The surface covered by this binder runs along a helix of a GIY-YIG nuclease family protein and spreads onto neighbouring strands and loops, mixing charged side chains with nonpolar ones.

Target sequence: MAFYLVRARPRRELVAELSHRLEQGEFHQLRPFGHALTHSLQEARWDSAAREAVWEEEDYCTPPLAQERAAVLDRYFENLRVERVREGEGWQQIASLPSLWEPATNPDGEGARP

Starting binder, a nanobody (VHH): QVQLVESGGGLVQAGGSLRLSCAASGSSISPYDMGWYRQAPGKQRDFLAVIITDGRTNYADSVKGRFTISRDNAKNTAYLQMNSLKVEDTAVYYCAAEDFFEGLTTYWGQGTQVTVSS

Here is the predicted structure of the unmutated complex.
Amino acid sequence: MAFYLVRARPRRELVAELSHRLEQGEFHQLRPFGHALTHSLQEARWDSAAREAVWEEEDYCTPPLAQERAAVLDRYFENLRVERVREGEGWQQIASLPSLWEPATNPDGEGARP
Amino acid sequence: QVQLVESGGGLVQAGGSLRLSCAASGSSISPYDMGWYRQAPGKQRDFLAVIITDGRTNYADSVKGRFTISRDNAKNTAYLQMNSLKVEDTAVYYCAAEDFFEGLTTYWGQGTQVTVSS
């Protein structure tokens, strides 16, 4: 079992759909990787300088992430690349980046989220 | 900061049409991706459509071919044209101004009720 630091450029017109599908738990049913992929994408970070989403992914297949790419990632991302890491090491490297999925708010008001 | 107000909802018979408007104030919608969502009683909010800053669109499968999103940056307004309405389209419809890449901040409107009668 291996872990990877993943970097990929989100396809802008599909990001809202991906966010929604993650909220709905739609990928949990994808075996064996669905729960790990859901967790990684929910916790993904945004590297604004590089214009990339970044996350650590537990690998369940050969070649790395082949099933995850075919089922989900290739629809929503382009230029996906990976670097092998030890478990947790990727998350540590990106801990200072903001979350990809920041909720709508401002400092003086609450988000008007119904 | 941008404030959004939806309008154009109401009661309509199945097979009918409605056009929703999302008027923005406080700042321009030009830098935002504009989206439409809906929430029926007892259900989670569903994604319906988005139009990004360069005019490309994406639709949920449940509304593709029936709904059309558009934007008019000069009027600071986004629209959702809803045709061939079904009873299951009954929901509160929300507009969103989305900035997933520059700060990932989303602004929401208060919603407008759409009720489709059989």
């Amino acid at each position: 079992m291996a872990f990877y630091l993943v970097r990929a450029r989100p396809r802008r017109e599909l990001v809202a759909e991906l966010s929604h599908r993650l909220e709905q738990g739609e990928f949990h049913q994808l075996r064996p990787f669905g729960h790990a992929l859901t967790h990684s994408l929910q916790e993904a970070r945004w590297d604004s300088a590089a214009r990339e989403a970044v996350w650590e992914e537990e690998d369940y297949c050969t070649p790395p992430l082949a099933q995850e790419r075919a089922a989900v990632l290739d629809r929503y991302f382009e230029n996906l690349r990976v670097e092998r890491v030890r478990e947790g090491e990727g998350w540590q490297q990106i801990a200072s980046l903001p979350s990809l999925w920041e909720p709508a708010t401002n400092p003086d008001g609450e988000g008007a989220r119904p | 900061q941008v404030q959004l107000v939806e309008s154009g909802g109401g009661l309509v018979q199945a097979g009918g049409s409605l056009r929703l408007s999302c008027a923005a104030s406080g700042s321009s919608i030009s830098p935002y991706d504009m989206g439409w969502y809906r929430q029926a009683p007892g259900k989670q909010r569903d994604f319906l459509a988005v139009i990004i800053t360069d005019g490309r669109t994406n639709y949920a499968d449940s509304v593709k071919g029936r709904f059309t999103i558009s934007r008019d940056n000069a009027k600071n307004t986004a629209y959702l044209q809803m045709n061939s309405l079904k009873v299951e389209d009954t929901a509160v419809y929300y507009c969103a101004a989305e900035d997933f890449f520059e700060g990932l901040t989303t602004y929401w409107g208060q919603g407008t009720q759409v009720t489709v009668s059989s």

Every structure and binding outcome here came from computed predictions of the interface, with nothing measured. Numbering is sequential along each chain, with no antibody scheme. Each candidate was made from the best design so far, the incumbent, and all changes were in the binder.

At the start, binder Asp33 in CDR1 formed a salt bridge with target Arg12. In CDR2, Arg56 paired with target Glu13 and Asn58 hydrogen-bonded to target Glu17. Framework Phe47 lay against the same helix, while CDR3 presented two rings, Phe100 and Phe101.

## Candidate 1: position 100

With Phe100Ile in place, the target was predicted to be engaged far worse than by the starting design, which remained the incumbent. The ring had rested against target Val15, Ala16 and Trp101, whereas the isoleucine variant could not be placed reliably. Both side chains are hydrophobic, so shape may have mattered: isoleucine branches right beside the backbone and might have distorted the loop.

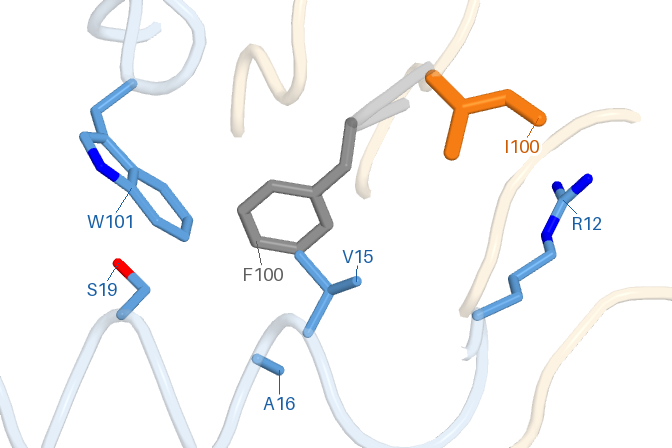
Phe100Ile overlaid on the earlier pose, with the old side chain gray, the new one orange, and target Arg12, Val15, Ala16, Ser19 and Trp101 blue. The close-ups each come from a single predicted structure, whose polar contacts are dashed; the discussion ignores those that don't recur across predictions.

## Candidate 2: aromatics in CDR3

Phe101Ser/Leu104Phe/Tyr107Trp was expected to raise affinity, and became the incumbent. Leu104 had only grazed target Glu102. Phe104 nestled against target Val15, Ala16, Ser19 and Trp101, and its backbone hydrogen-bonded to the backbones of target Leu100 and Glu102. Ser101 gave up the old ring's packing around target Trp46, and Trp107 made only light contact.

The pose shifted, taking binder Phe100 away from target Ala16 and Trp101 and toward Pro10, Trp46 and Leu100. Phe104 thus seemed to take over the patch between helix and loop, although its contribution was not isolated.

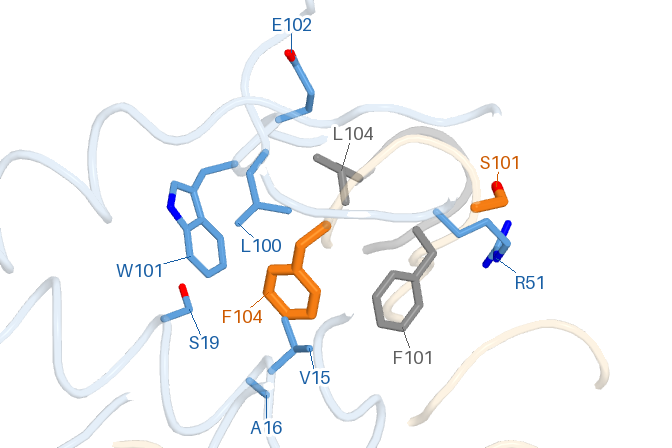
Leu104Phe and Phe101Ser with target Val15, Ala16, Ser19, Leu100, Trp101 and Glu102.

## Candidate 3: added bulk

Thr53Gln/Gly103Trp/Phe104Tyr gave a binder predicted to be far looser than the incumbent, and was dropped. Trp103 found new packing along target Trp101 to Pro103. Tyr104 kept the backbone bonds but lost target Ala16 and Ser19, and Gln53 in CDR2 had no lasting partner. The hydroxyl or the bulky neighbour may have lifted the ring partly off the helix.

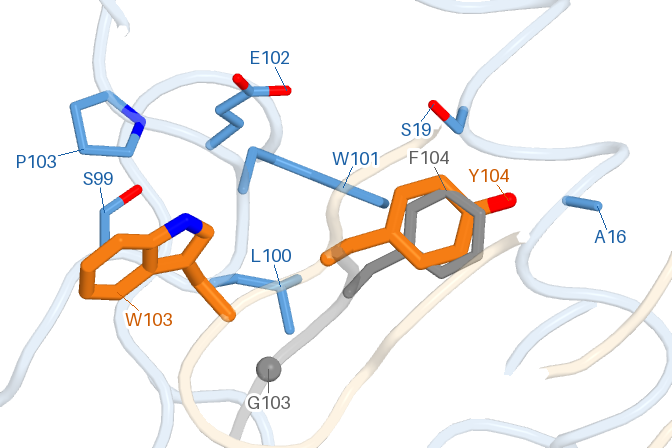
Phe104Tyr and Gly103Trp with target Ala16, Ser19 and Ser99 to Pro103.

## Candidate 4: position 50

Swapping in Val50Leu left a much weaker binder in the model, so valine stayed. This CDR2 residue went from brushing target Glu13 to packing against it, which hardly explains the loss. Possibly the longer hydrocarbon crowded a carboxylate that prefers water or a charged partner.

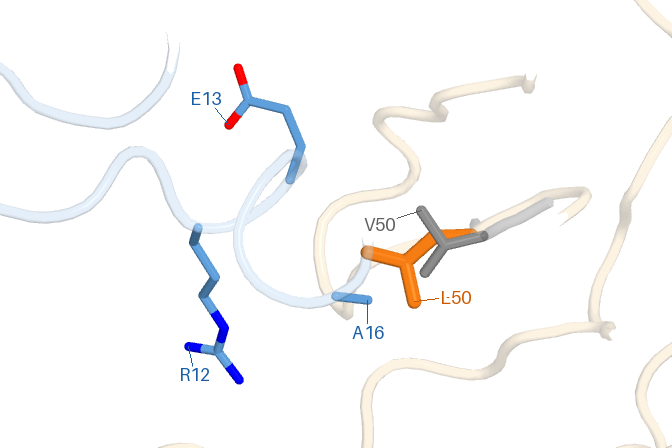
Val50Leu with target Arg12, Glu13 and Ala16.

## Candidate 5: CDR2 and the CDR3 rings

In this binder, Ile52Leu/Asn58Asp/Phe100Val/Phe104Tyr sharply reduced predicted binding and was discarded. Ile52 had leaned on target Glu13, and both rings had been well packed, but the variant had no dependable pose. Asp58 would put a negative charge beside target Glu17, and Val100 would branch near the backbone like isoleucine. Either could have contributed.

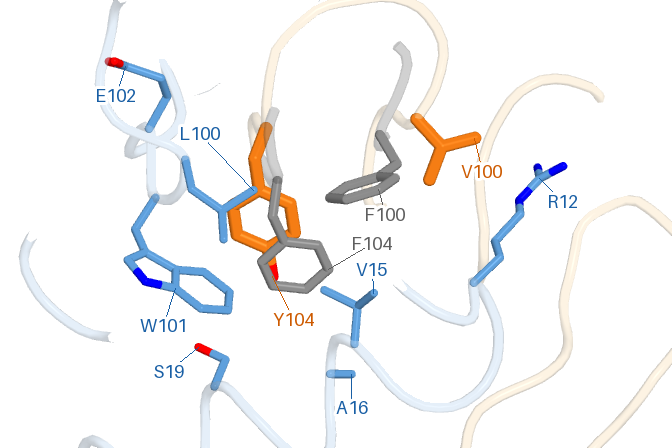
Phe104Tyr and Phe100Val overlaid on the earlier pose, with target Val15, Ala16, Ser19, Leu100 and Trp101.

## Candidate 6: all three loops

In the modelled complex, the Pro31Glu/Asp33Met/Asn58Gln/Phe104Trp variant bound far less favorably than the incumbent and was set aside. Its placement was too uncertain to read contacts from. Methionine could not have preserved the salt bridge to target Arg12, and tryptophan may have been too large for the space Phe104 filled.

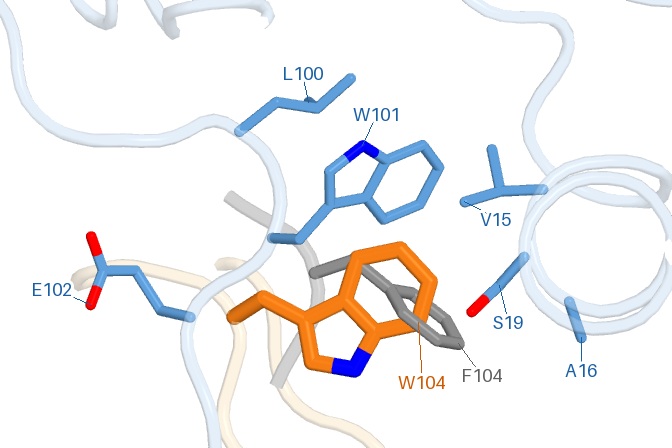
Phe104Trp overlaid on the earlier pose, with target Val15, Ala16, Ser19 and Trp101.

## Candidate 7: smaller side chains

With Thr53Ser/Glu98Ser/Phe104Gly in place, computed engagement of the target was far poorer, and the incumbent stood. Ser53 gained a hydrogen bond to target Arg12, while Ser98 lost a faint contact with target Ala16. Gly104 merely skimmed the target loop, losing both the packing and the backbone bonds. That suggested the ring had also held its own main chain in position.

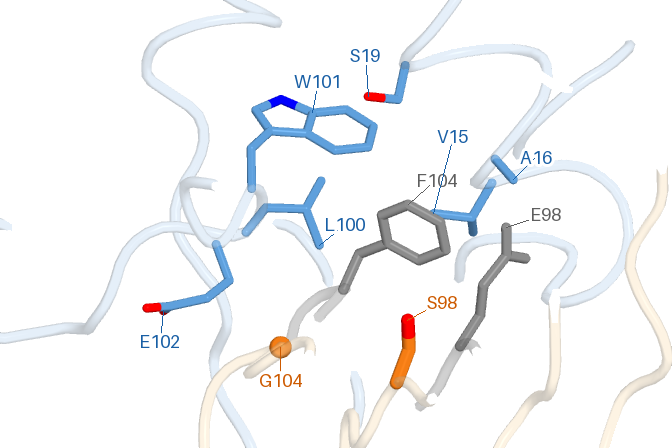
Phe104Gly and Glu98Ser with target Val15, Ala16, Ser19 and Leu100 to Glu102.

## Candidate 8: prolines in CDR3

Thr53Ser/Phe104Pro/Thr106Pro was expected to lower affinity greatly and was not kept. No credible pose emerged. Both threonines had been peripheral, but proline at 104 removed the aromatic ring and the amide hydrogen available for backbone pairing. The prolines may also have bent CDR3 away from the target.

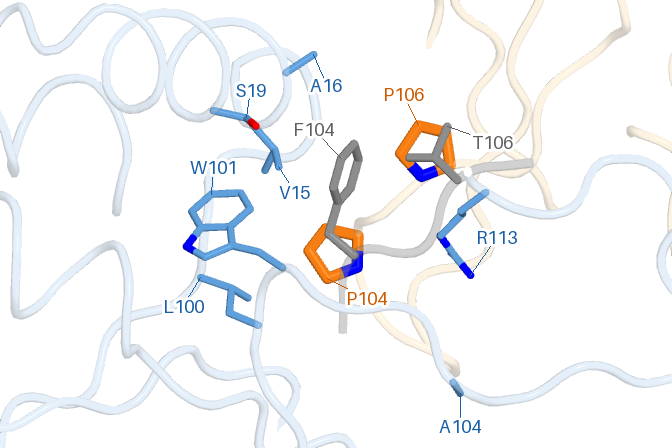
Phe104Pro and Thr106Pro with target Val15, Ala16, Ser19, Trp101, Ala104 and Arg113.

## Candidate 9: tryptophans in and out

The Asp33Trp/Thr53Trp/Phe100Leu/Trp107Gln binder came out far looser than the incumbent in prediction and went no further. It had no trustworthy placement. Large indoles replaced both the salt-bridging aspartate and a threonine near target Arg12, plausibly obstructing that end of the helix. The effect of any one change could not be separated.

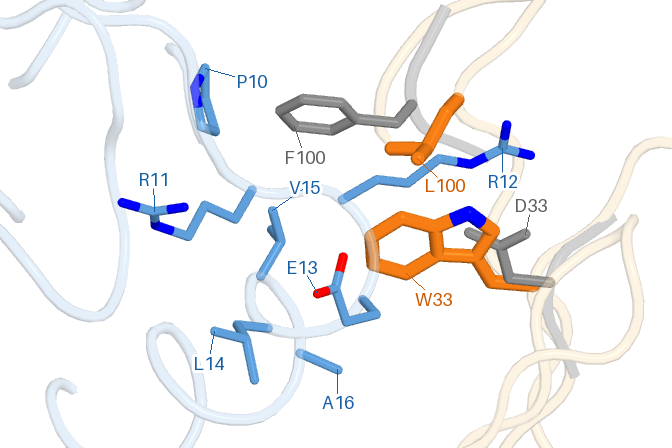
Phe100Leu and Asp33Trp overlaid on the earlier pose, with target Pro10 to Ala16.

## Candidate 10: an amide at position 33

Swapping in Asp33Asn weakened predicted binding, so aspartate was retained. The salt bridge to target Arg12 dwindled to a glancing contact, and a new backbone bond between binder Thr106 and target Thr105 did not compensate. Asparagine is nearly the same size as aspartate, which pointed to charge as the useful property.

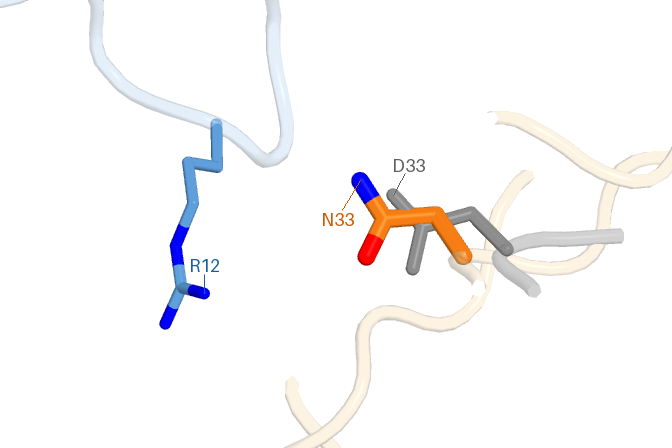
Asp33Asn with target Arg12.

## Candidate 11: relocating a ring

Ser101Tyr/Phe104Ala/Thr106Gly/Trp107Tyr greatly reduced computed binding and was rejected. In a shifted pose, Tyr101 lay against target Arg12, Trp46 and Arg51, but Ala104 reached only target Pro103, and binder residues 106 and 107 made no stable contact. A ring at 101 apparently could not replace the packing and backbone bonds lost at 104.

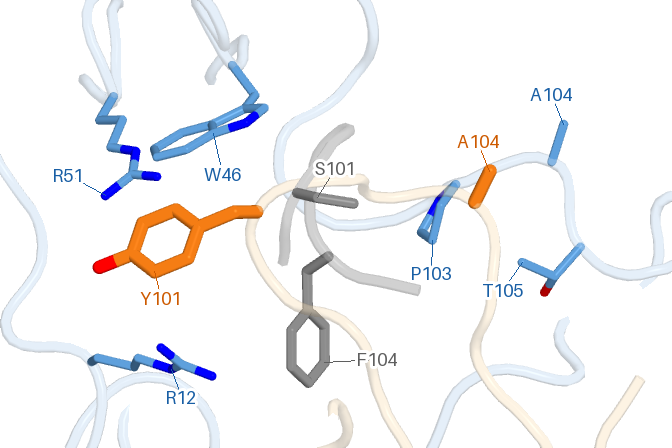
Phe104Ala and Ser101Tyr, with the old binder overlaid on the new pose, beside target Arg12, Trp46, Arg51 and Pro103.

## Candidate 12: leucine at position 100

In the modelled complex, the Phe100Leu variant bound more favorably than the incumbent and replaced it. Phenylalanine had touched target Pro10, Val15, Trp46 and Leu100. Leucine packed only against Trp46, but both it and binder Ser101 now made backbone hydrogen bonds with that residue.

The smaller side chain probably let the loop settle against the target strand. Leucine branches farther from the backbone than isoleucine or valine, which may distinguish it from those, though they were tried in different sequence contexts. In candidate 9, its companions had presumably masked its benefit.

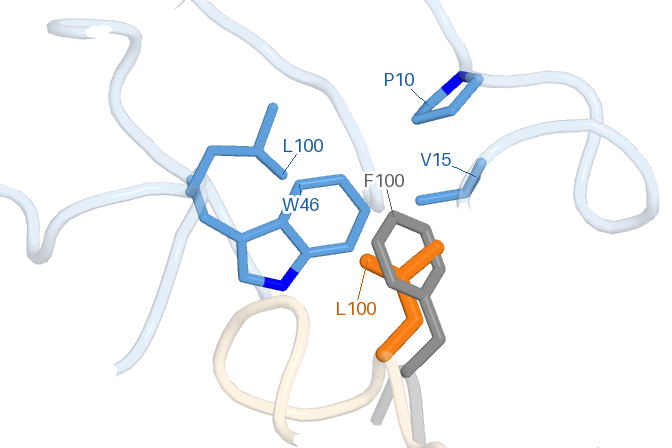
Phe100Leu with target Pro10, Val15, Trp46 and Leu100.

## Candidate 13: nonpolar replacements

With Asp33Leu/Leu100Phe/Ser101Ala/Thr106Val in place, the target was predicted to be held far less well, and the incumbent remained. The pose was unresolved, but the set removed the charge facing target Arg12 and reversed the preceding change at 100. Each of those steps had been unfavorable in single-change comparisons.

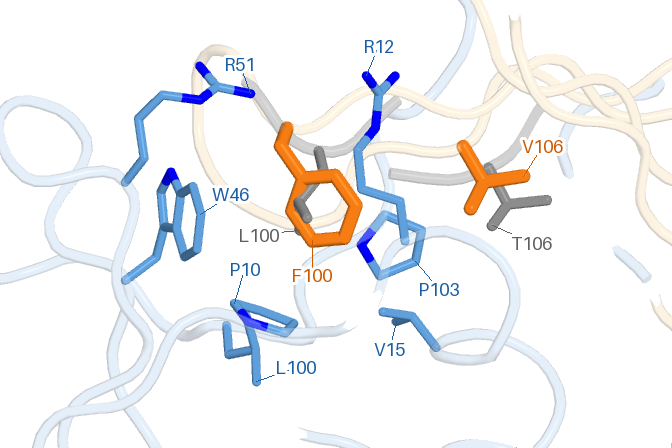
Leu100Phe and Thr106Val with target Pro10, Val15, Trp46, Leu100 and Pro103.

## Candidate 14: both ends of CDR3

Glu98Leu/Asp99Thr/Thr106Gly/Trp107Tyr was expected to raise affinity, and all four changes were carried forward. The old residues had made little or no contact. Now Leu98 met target Pro114, Gly106 paired backbone to backbone with target Thr105, and Tyr107 rested on that same threonine. Thr99 still had no steady partner.

Nearby, binder Thr105 bonded to the backbone of target Pro103 and framework Trp108 settled on target Ala104, although binder Arg45 lost its bond with target His20. Glycine's flexibility may have helped the chains align. Gly106 and Tyr107 had found no such contacts in candidate 11, so their value probably depended on the surrounding loop.

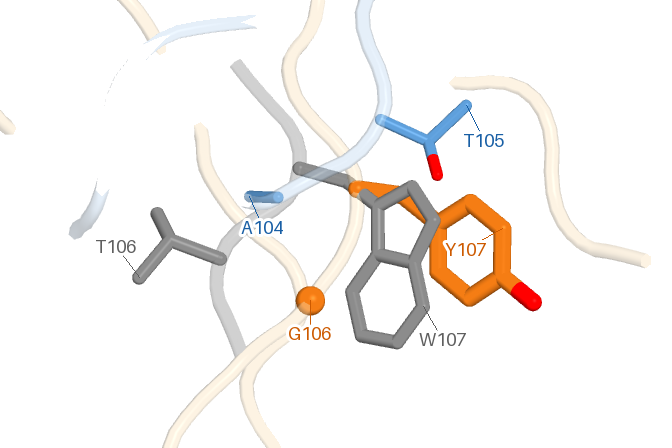
Thr106Gly and Trp107Tyr with target Ala104 and Thr105.

## Candidate 15: a more polar face

Ile52Thr/Asn58Asp/Leu100Asp/Phe104Gly yielded a binder computed to be far looser than the incumbent, and was discarded. No reliable arrangement was found. The changes stripped hydrophobic side chains from the helix and from target Trp46, and would have set Asp58 against the like charge of target Glu17. Several of these probably acted together.

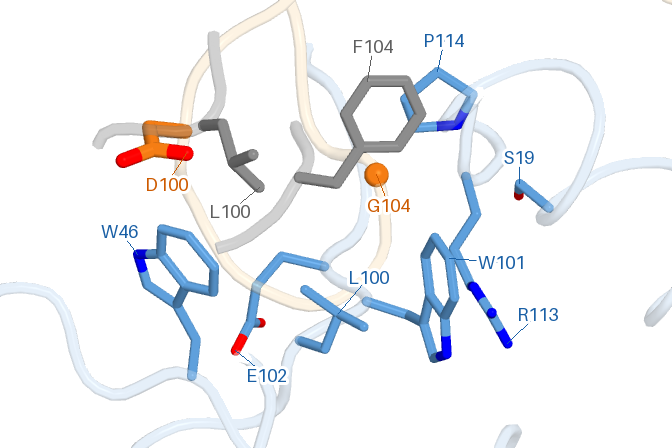
Phe104Gly and Leu100Asp overlaid on the earlier pose, with target Ser19, Trp46, Leu100, Trp101 and Pro114.

## Candidate 16: position 33 in a new context

Swapping in Asp33Asn left a weaker predicted binder, and the incumbent was kept. Both the packing and the salt bridge with target Arg12 faded. Binder Asp54 picked up that arginine, but binder Arg56 now lay close to its like charge, and binder Thr105 lost its bond to target Pro103. The substitute ion pair apparently did not make up the difference.

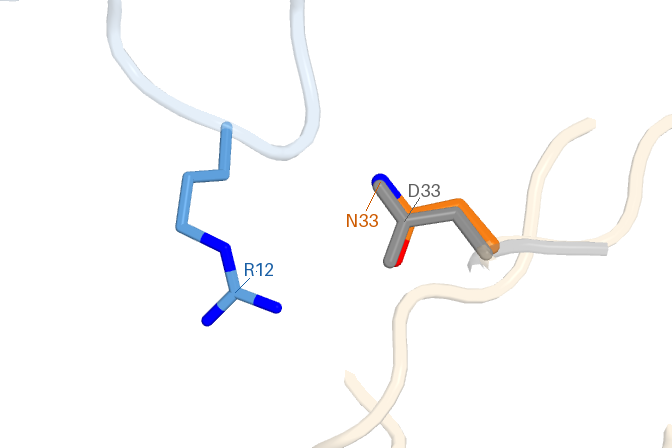
Asp33Asn beside target Arg12.

## The resulting design

The best design was candidate 14, predicted to bind far better than the start. It accumulated Glu98Leu/Asp99Thr/Phe100Leu/Phe101Ser/Leu104Phe/Thr106Gly, with position 107 back at tyrosine.

Final sequence: QVQLVESGGGLVQAGGSLRLSCAASGSSISPYDMGWYRQAPGKQRDFLAVIITDGRTNYADSVKGRFTISRDNAKNTAYLQMNSLKVEDTAVYYCAALTLSEGFTGYWGQGTQVTVSS

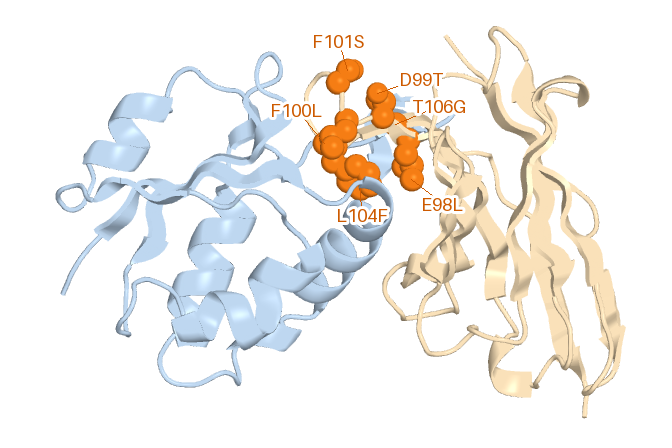
The whole final complex, with the target pale blue, the binder pale orange and side chains that differ from the start as orange spheres.

Along the target helix, the predictions favored a negative charge at binder position 33 facing target Arg12. Binder Arg56 and Asn58 supplied polar partners for target Glu13 and Glu17, with Phe47 and Ile52 packing alongside, though none of those four was tested alone.

In CDR3, they favored phenylalanine at 104, bridging the helix and target Trp101, and leucine at 100, with Ser101, against target Trp46. Every candidate that replaced Phe104 fared far worse, always alongside other changes. The favored design also set Leu98 against target Pro114 and ran binder Thr105 to Trp108, including a flexible Gly106, along target Pro103 to Asn106.

The predictions argued against neutralizing Asp33, enlarging Val50 or putting isoleucine at 100, and less directly against an acid at 58 or prolines in CDR3. Overall, they favored well-fitted hydrophobic side chains that left the CDR3 backbone free to hydrogen-bond with the target.